# An antibody Fv against a Ner DNA-binding protein

The target is a Ner winged helix-turn-helix DNA-binding domain-containing protein from Rhodobacterales.

Target sequence: MCQTDRYFASHQMLKAELQIRGTSLAQLSRDLGVSAAALTLVGQGKMRSATIEKALAEAAGTTPEQLWPGRDKKGSEMD

Starting Fv, heavy and light chains: VH: QVQLVQSGAEVKKPGSSVKVSCKASGYTSTILVIHWVRQAPGQGLEWIGYILIDDGNTEYNQKFKDKATITADESTNTAYMELSSLRSEDTAVYYCARFIRPYYYWGQGTLVTVSS VL: DIQMTQSPSTLSASVGDRVTITCSASSSISSLHWYQQKPGKAPKLLIYTVSNLASGVPARFSGSGSGTEFTLTISSLQPDDFATYYCHQNYEMPLTFGQGTKVEVK

Here is the predicted structure of the unmutated complex.
């Protein structure tokens, strides 16, 4: 929980955007053949998966950088 | 035109292990999820689990988590399933499959026979 | 886990018959698929998501249902339709299948 608070707002926006587009994490789980738990964990930033990250971004009409800002930047906090 | 091609039939003794392969060919989307399903002789289909080929993430049916180990080699687009501590009731045809709506593709199946 | 129960287990029919196979889920689902399987072959998708005809599948096949009760119908049985049929739910994990319905020559 504490470790993932960084992406709480982004995750809520993801769920909202999917709902606007007529789908959900649960429905994507069925469409893609992956567990709903895996989609949720990746969406919350608690789990990394290139396959799921790309699928969530495509479903929400955005990019991974917009869903998880600054996660993949080198040296963003330290040298 | 996705094809899933599996390794050939295996005959094994109780207590041994077996590793079945499933090679995906004919370009698929960037989402490559391979499921494993078994069918014992004269019986129905049972889901074993899946793997995401590109990052190795897996999910298992709890029934099989201590029996099956699913792995992948992204460089060859190949998924593997290893069955351990084989028993006669593990005799079945093992299928790999890709379950992405609306395209459901199945491999040809691999017969694993466990007999003493 | 969602259990899928098919009925009947075996069905004897003649070419031209209307065939109906049912699948009952142990809890309500909205995502169910139908497969045809012939001896020595992998399952072939017929119907996805309750009622959608898969590509290349003849129009005599149809699916319907909601909640816990689903049907596969073959409006006029053809010689190629003698096979075993399975329902499959992917509504939630673990994925589960019905036990199968064998359609055989009367």
């Amino acid at each position: 929980m504490c470790q993932t608070d960084r992406y709480f707002a982004s995750h809520q926006m993801l769920k909202a955007e999917l709902q606007i587009r007529g789908t959900s994490l649960a429905q994507l789980s069925r469409d893609l053949g992956v567990s709903a738990a895996a989609l949720t964990l990746v969406g919350q930033g608690k789990m990394r998966s290139a396959t799921i990250e790309k699928a969530l971004a495509e479903a929400a009409g955005t990019t991974p950088e917009q869903l998880w800002p600054g996660r993949d930047k080198k040296g963003s906090e330290m040298d | 035109q996705v094809q899933l091609v599996q390794s050939g039939a295996e005959v094994k003794k109780p207590g041994s292990s077996v590793k079945v392969s499933c090679k995906a060919s004919g370009y698929t989307s960037t989402i490559l999820v391979i499921h494993w399903v078994r069918q014992a002789p004269g019986q129905g289909l049972e889901w074993i689990g899946y793997i995401l080929i590109d990052d190795g993430n897996t999910e298992y049916n709890q029934k099989f988590k201590d029996k099956a180990t699913i792995t992948a080699d992204e460089s060859t687009n190949t998924a593997y399933m290893e069955l351990s501590s084989l028993r006669s009731e593990d005799t079945a045809v093992y299928y790999c499959a890709r379950f992405i709506r609306p395209y459901y593709y199945w491999g040809q199946g691999t017969l694993v026979t466990v007999s003493s | 886990d969602i259990q899928m129960t098919q009925s009947p287990s075996t069905l004897s029919a003649s070419v031209g018959d209307r065939v109906t196979i049912t699948c009952s889920a142990s809890s309500s689902i909205s995502s169910l698929h139908w497969y045809q399987q012939k001896p020595g072959k992998a399952p072939k998708l017929l119907i996805y998501t309750v009622s959608n005809l898969a590509s290349g599948v003849p129009a005599r096949f149809s699916g319907s249902g909601s909640g816990t009760e689903f049907t596969l119908t073959i409006s006029s049985l053809q010689p190629d339709d003698f096979a075993t049929y399975y329902c499959h739910q992917n509504y939630e994990m673990p994925l589960t299948f019905g036990q199968g319905t064998k359609v055989e020559v009367k």

Numbering is sequential along each chain. The target site spans helical S29 to L32, the G33–V34–S35 loop, helical A36 and A38, and a loop from M47 to S49 that leads into the helix bearing T51, I52, K54 and A55. In the starting model, the heavy chain covers most of this surface, while light-chain CDR-L3 meets target R30, V34 and S35.

Every structure here is predicted, and every binding outcome is inferred from those predictions rather than measured. Each variant is made from, and compared with, the baseline, the best design so far. Its mutations are carried forward only if it ranks better.

## CDR-H2 and the target's S49 loop

Heavy-chain D55→G with light-chain S30→G leaves predicted binding essentially unchanged. The aspartate hydrogen-bonds to and rests against target S49, and the serine grazes target R30. Neither glycine keeps a steady contact, so those interactions appear dispensable in this pairing.

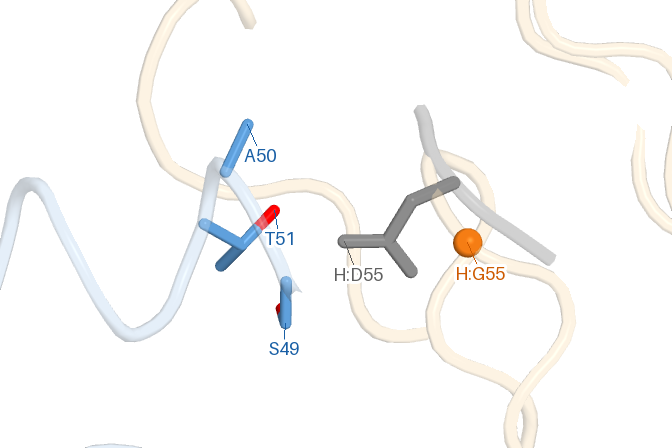
Heavy-chain D55→G beside target S49, A50 and T51, with the old side chain gray, the new orange and the target blue. In every panel, a dashed line is a polar contact in that particular model; the text counts only contacts that most of the models share.

With heavy-chain D55→L, predicted affinity falls. Leucine trades the hydrogen bond for packing against target M47, R48 and S49, while heavy-chain N57 loses touch with target M47. Since the glycine variant also lacks that bond, crowding of the neighbouring residue is the likelier cost.

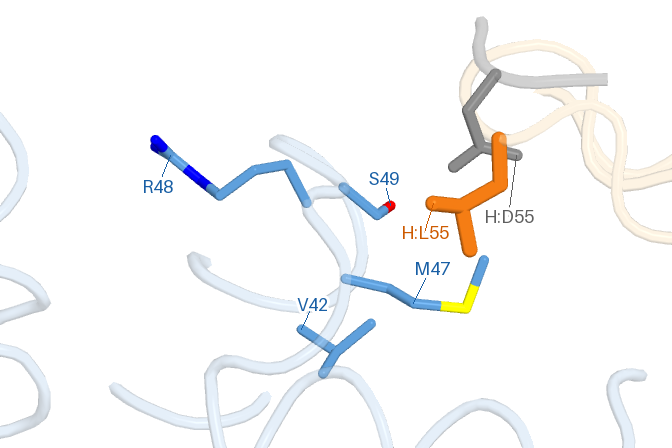
Heavy-chain D55→L near target M47, R48 and S49, with the old binder laid onto the new pose.

## Around target R30 and D31

Light-chain N90→L and Y91→F together rank about level with the baseline. Leucine lies against target R30 instead of hydrogen-bonding to its backbone. Phenylalanine preserves tyrosine's packing and main-chain hydrogen bond with that arginine, suggesting that the hydroxyl adds little.

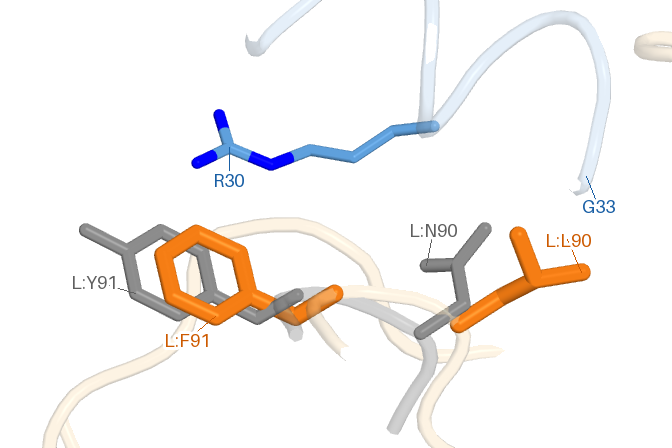
Light-chain N90→L and Y91→F beside target R30 and G33.

Heavy-chain R101→A makes predicted affinity far lower. The main-chain hydrogen bond with target D31 survives, but the salt bridge and packing disappear. A long, positive side chain reaching this acid appears to be an anchor of the interface.

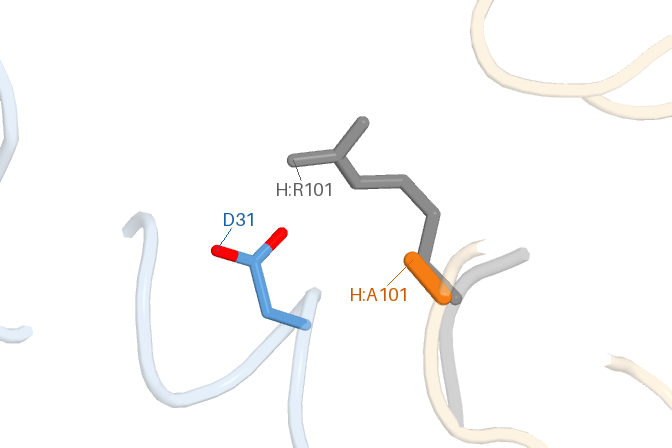
Heavy-chain R101→A opposite target D31.

For light-chain Y91→K, predicted binding is reduced. Lysine only brushes target R30, giving up both the packing and the main-chain hydrogen bond. An aromatic ring offers arginine a flat surface, whereas a flexible chain of like charge probably tends to avoid it.

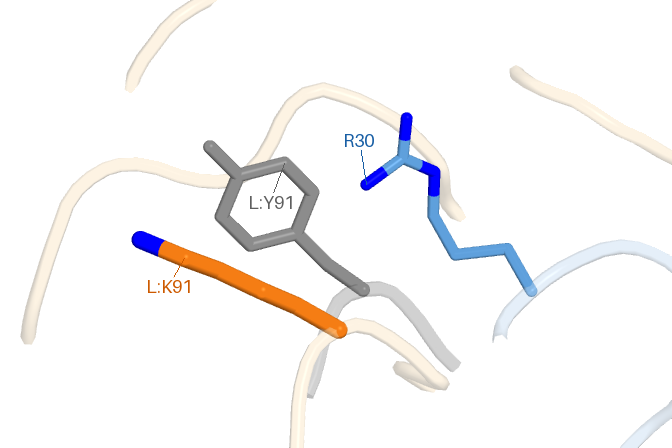
Light-chain Y91→K next to target R30.

## The surface around target V34 and S35

When heavy-chain I31→F is introduced in CDR-H1, predicted affinity rises, and the variant becomes the baseline. Isoleucine touches only target T51, while the ring also reaches L32, V34 and A55. Covering this largely nonpolar patch seems to outweigh the loss of a hydrogen bond from heavy-chain D54 to the target T51 backbone.

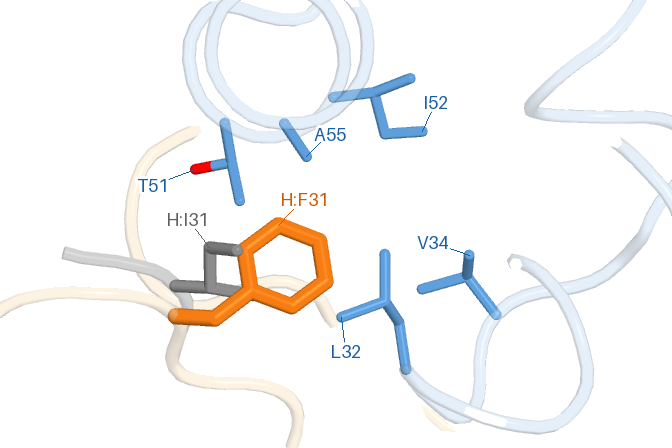
Heavy-chain I31→F among target L32, V34, T51 and A55.

The heavy-chain Y50→F variant ranks far worse. Tyrosine sits against target V34 and hydrogen-bonds to the backbone of S35. With phenylalanine, no reliable pose emerges, so its contacts are unknown. Only a hydroxyl is removed, which points to that hydrogen bond as important for seating CDR-H2.

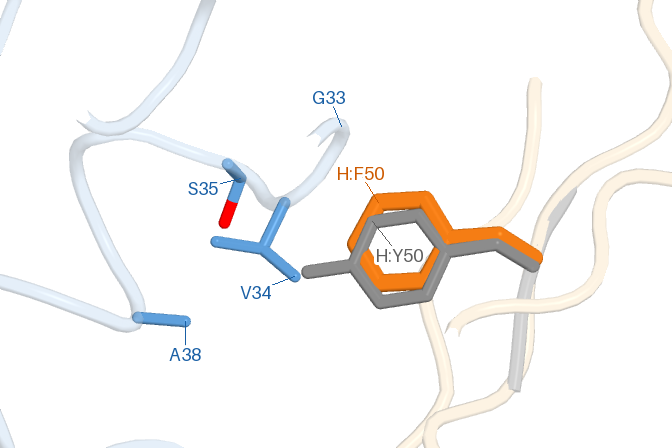
Heavy-chain Y50→F near target V34 and S35, with the variant laid onto the earlier pose.

Light-chain M93→W improves predicted binding and joins the baseline. Tryptophan retains methionine's contacts with target V34 and S35, extends over G33 and hydrogen-bonds to S29. Its broad ring and NH donor plausibly suit a loop where glycine leaves the backbone exposed. The gain comes even though light-chain Y91 loses its main-chain bond to target R30 and heavy-chain V33 parts from target V34.

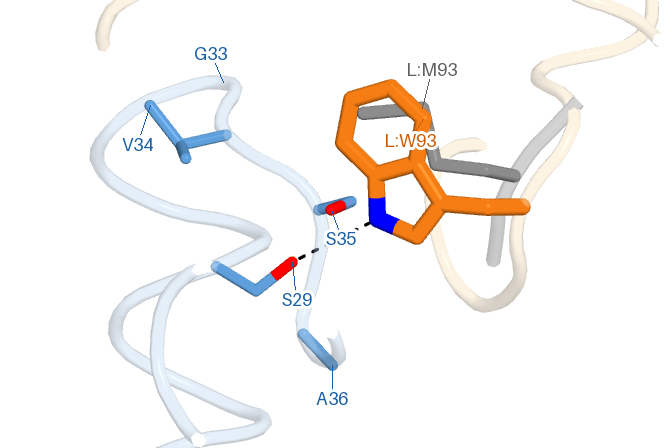
Light-chain M93→W beside target S29, G33, V34 and S35.

After heavy-chain E59→Y, predicted affinity falls sharply. Tyrosine still touches target S35 but lacks glutamate's hydrogen bond to it, and heavy-chain N57 loses its bond to the target R48 backbone. The bulky ring may unsettle this polar edge.

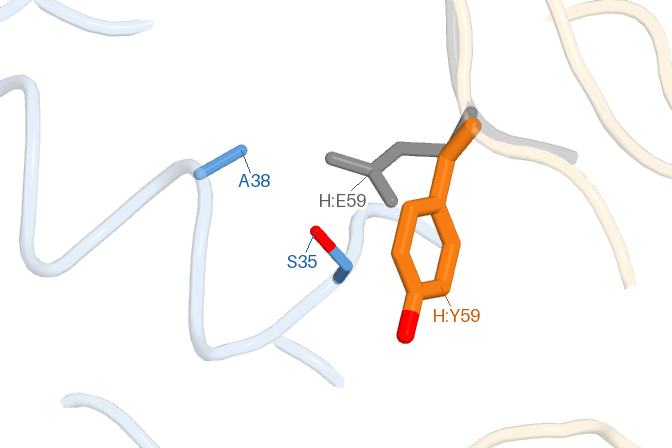
Heavy-chain E59→Y beside target S35 and A38.

## CDR-H1 and CDR-H2 along target M47 to A55

Heavy-chain N57→D greatly reduces predicted binding. Asparagine contacts target M47 and hydrogen-bonds to the R48 backbone, while the aspartate variant cannot be placed with confidence. The shapes are nearly identical, so the missing hydrogen-bond donor, or another negative charge in an already acidic loop, may be responsible.

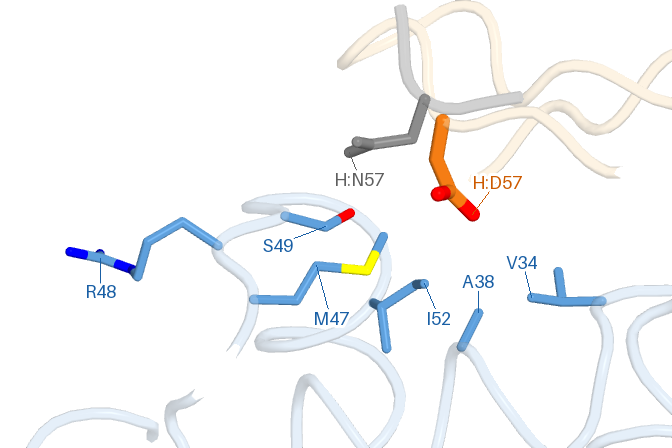
Heavy-chain N57→D near target M47, R48 and S49, with the variant laid onto the earlier pose.

With heavy-chain F31→S, predicted affinity is lower. Serine gains a hydrogen bond to target T51 but no longer reaches L32, V34 or A55. The polar contact apparently cannot replace that nonpolar coverage.

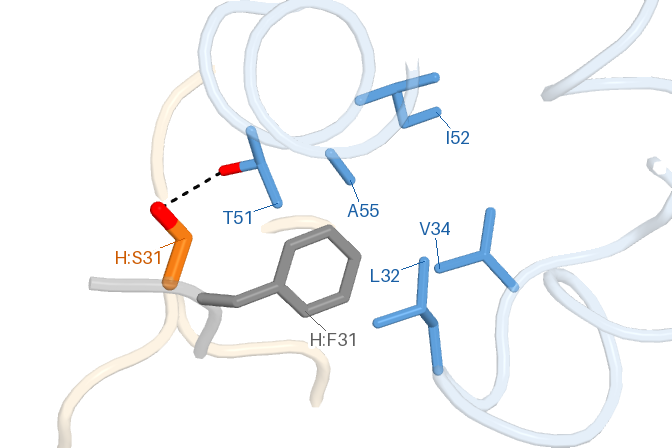
Heavy-chain F31→S among target L32, V34, T51 and A55.

Heavy-chain L52→Y ranks far worse than the baseline. Leucine nestles against target I52, whereas tyrosine yields no trustworthy model of the complex. The space may be too tight for a rigid ring, though no contacts are available to confirm this.

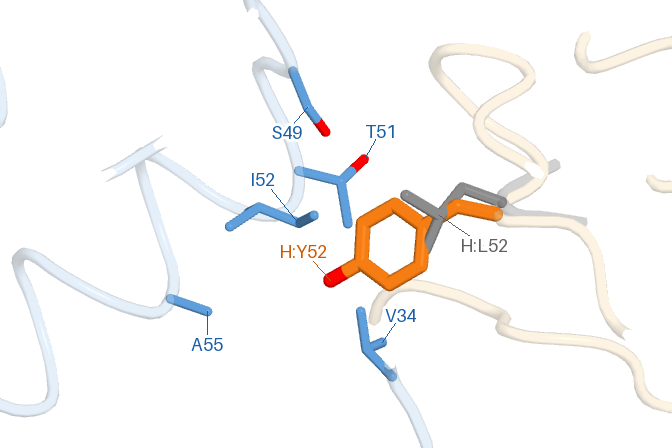
Heavy-chain L52→Y near target V34, T51 and I52, with the variant laid onto the earlier pose.

The reversion heavy-chain F31→I lowers predicted affinity. In this background isoleucine reaches target L32, T51 and A55, but still misses V34. As with serine, the result suggests that phenylalanine's advantage lies in spanning the whole patch.

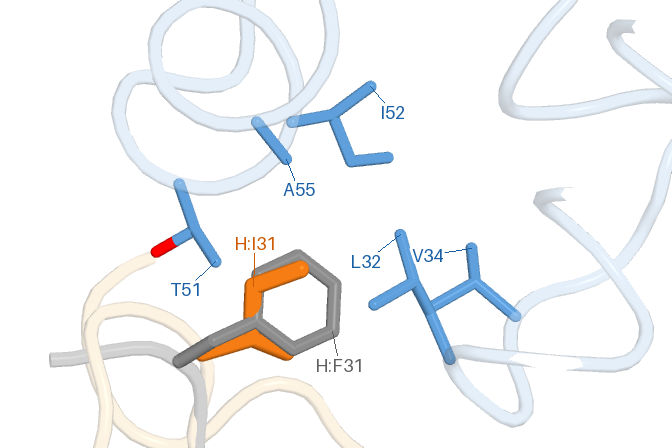
Heavy-chain F31→I among target L32, V34, T51 and A55.

For heavy-chain D55→V with N57→H, predicted binding is about the same. Both positions give up their hydrogen bonds, with valine resting on target M47 and S49 and histidine on target A38 and M47. Heavy-chain D54 takes over the bond to target S49, which may compensate along with the new packing. The effects of the two mutations cannot be separated.

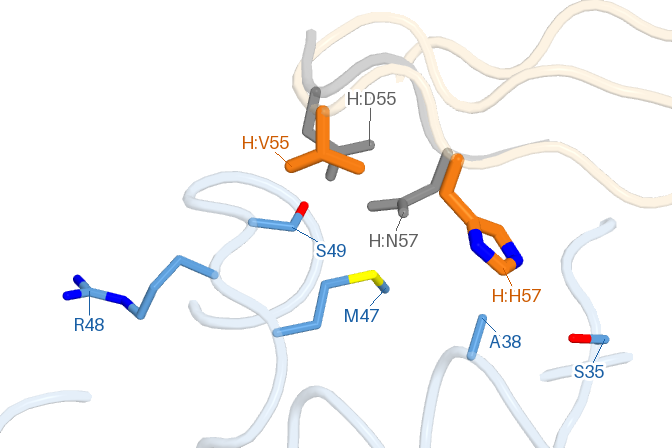
Heavy-chain D55→V and N57→H near target A38, M47 and S49, with the old binder laid onto the new pose.

## The rim of the interface

Combining heavy-chain D54→K with I100→V gives higher predicted affinity, and both mutations enter the baseline. Their own contacts do not explain why: lysine, like aspartate, only skims target T51, and valine has just glancing contact with target D31 and L32, where isoleucine presses on L32. Elsewhere, heavy-chain V33 and L52 gain contact with target V34, and heavy-chain D55 bonds to the target T51 backbone. The loops may settle more snugly, but neither mutation can be credited alone.

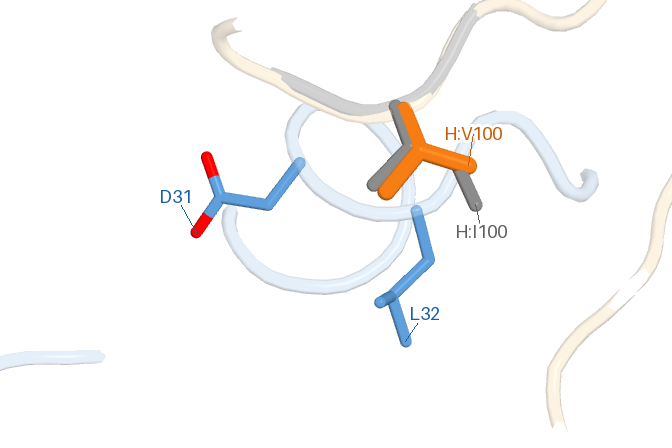
Heavy-chain I100→V beside target D31 and L32.

With light-chain S31→D, predicted affinity falls steeply. Serine scarcely meets target R30, while aspartate lies against it without forming a salt bridge. The charges look complementary, and the contacts do not account for the loss.

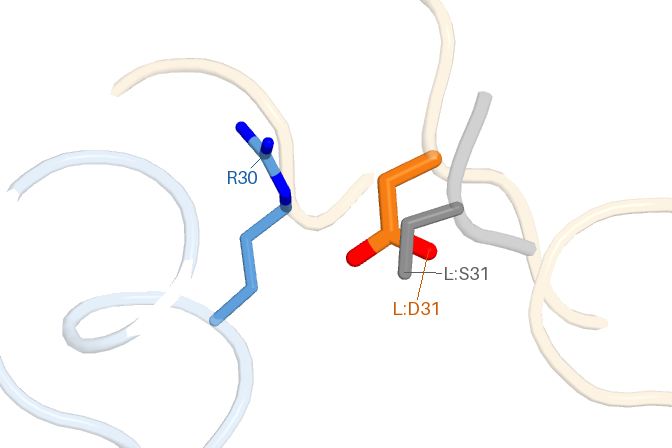
Light-chain S31→D next to target R30.

At the same position, light-chain S31→L ranks far worse. Leucine also leans on target R30, while heavy-chain D55 and R101 lose their bonds to the backbones of target T51 and D31, and heavy-chain N57 leaves target M47. An acidic and a nonpolar replacement fare alike, so the position may need a small side chain.

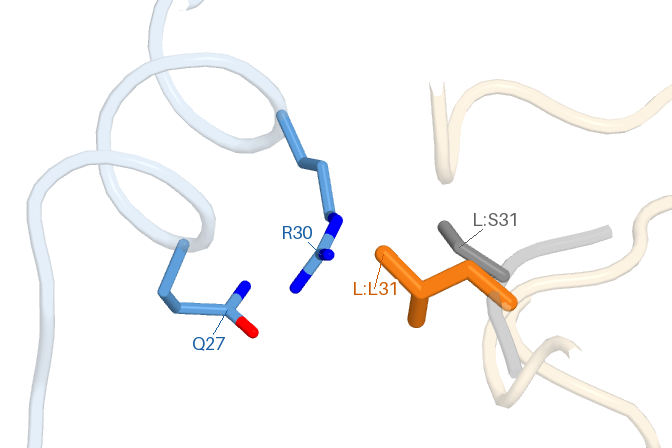
Light-chain S31→L near target Q27 and R30.

Heavy-chain T30→D leaves predicted binding much reduced. Threonine makes only marginal contact with target T51 and K54, whereas aspartate forms a salt bridge with K54. The new contact does not explain the result, although an exposed ion pair may fail to repay the cost of shedding water.

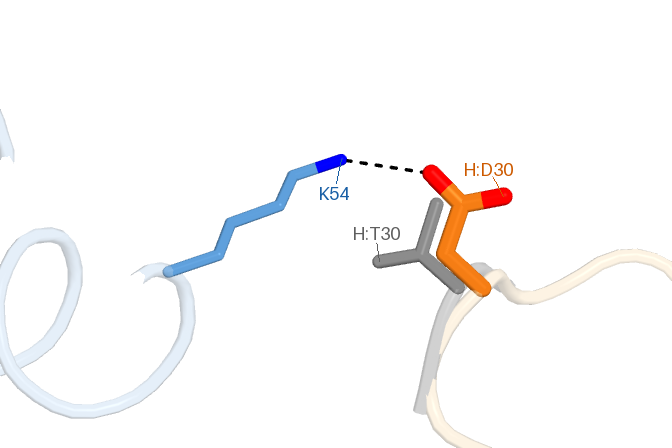
Heavy-chain T30→D opposite target K54.

## The interface as a whole

The best design carries heavy-chain I31→F, D54→K and I100→V with light-chain M93→W. It ranks far better than the start, and its interface is predicted with confidence.

Final sequence: VH: QVQLVQSGAEVKKPGSSVKVSCKASGYTSTFLVIHWVRQAPGQGLEWIGYILIKDGNTEYNQKFKDKATITADESTNTAYMELSSLRSEDTAVYYCARFVRPYYYWGQGTLVTVSS VL: DIQMTQSPSTLSASVGDRVTITCSASSSISSLHWYQQKPGKAPKLLIYTVSNLASGVPARFSGSGSGTEFTLTISSLQPDDFATYYCHQNYEWPLTFGQGTKVEVK

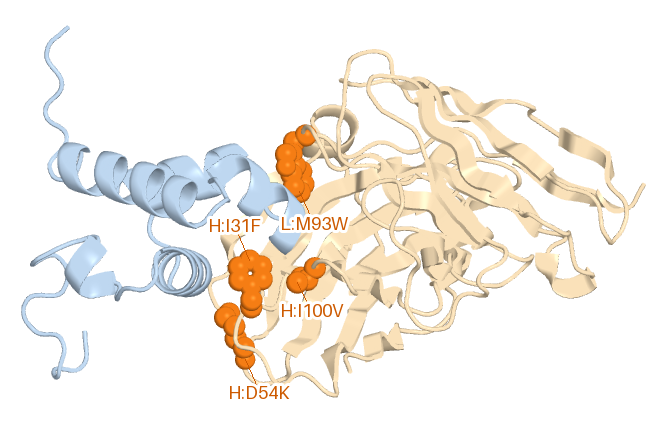
The final complex, with the target pale blue, the binder pale orange and the side chains that differ from the start as orange spheres.

The predictions favor broad aromatic coverage around target V34: phenylalanine at heavy-chain 31 across target L32, V34, T51 and A55, and tryptophan at light-chain 93 along target G33 to S35. Heavy-chain 52 does better with leucine than tyrosine, and an aromatic ring at light-chain 91 suits target R30. Heavy-chain K54 and V100 are favored as a pair.

The favored polar supports are heavy-chain R101 against target D31, the heavy-chain Y50 hydroxyl at the target S35 backbone, and heavy-chain E59 beside that serine. Heavy-chain D55 and N57 tolerate some paired changes, but the single mutations to leucine at 55 and aspartate at 57 are disfavored. The predictions also argue against lysine at light-chain 91, enlarging light-chain S31, and aspartate at heavy-chain 30, even though the last two add contacts with the target.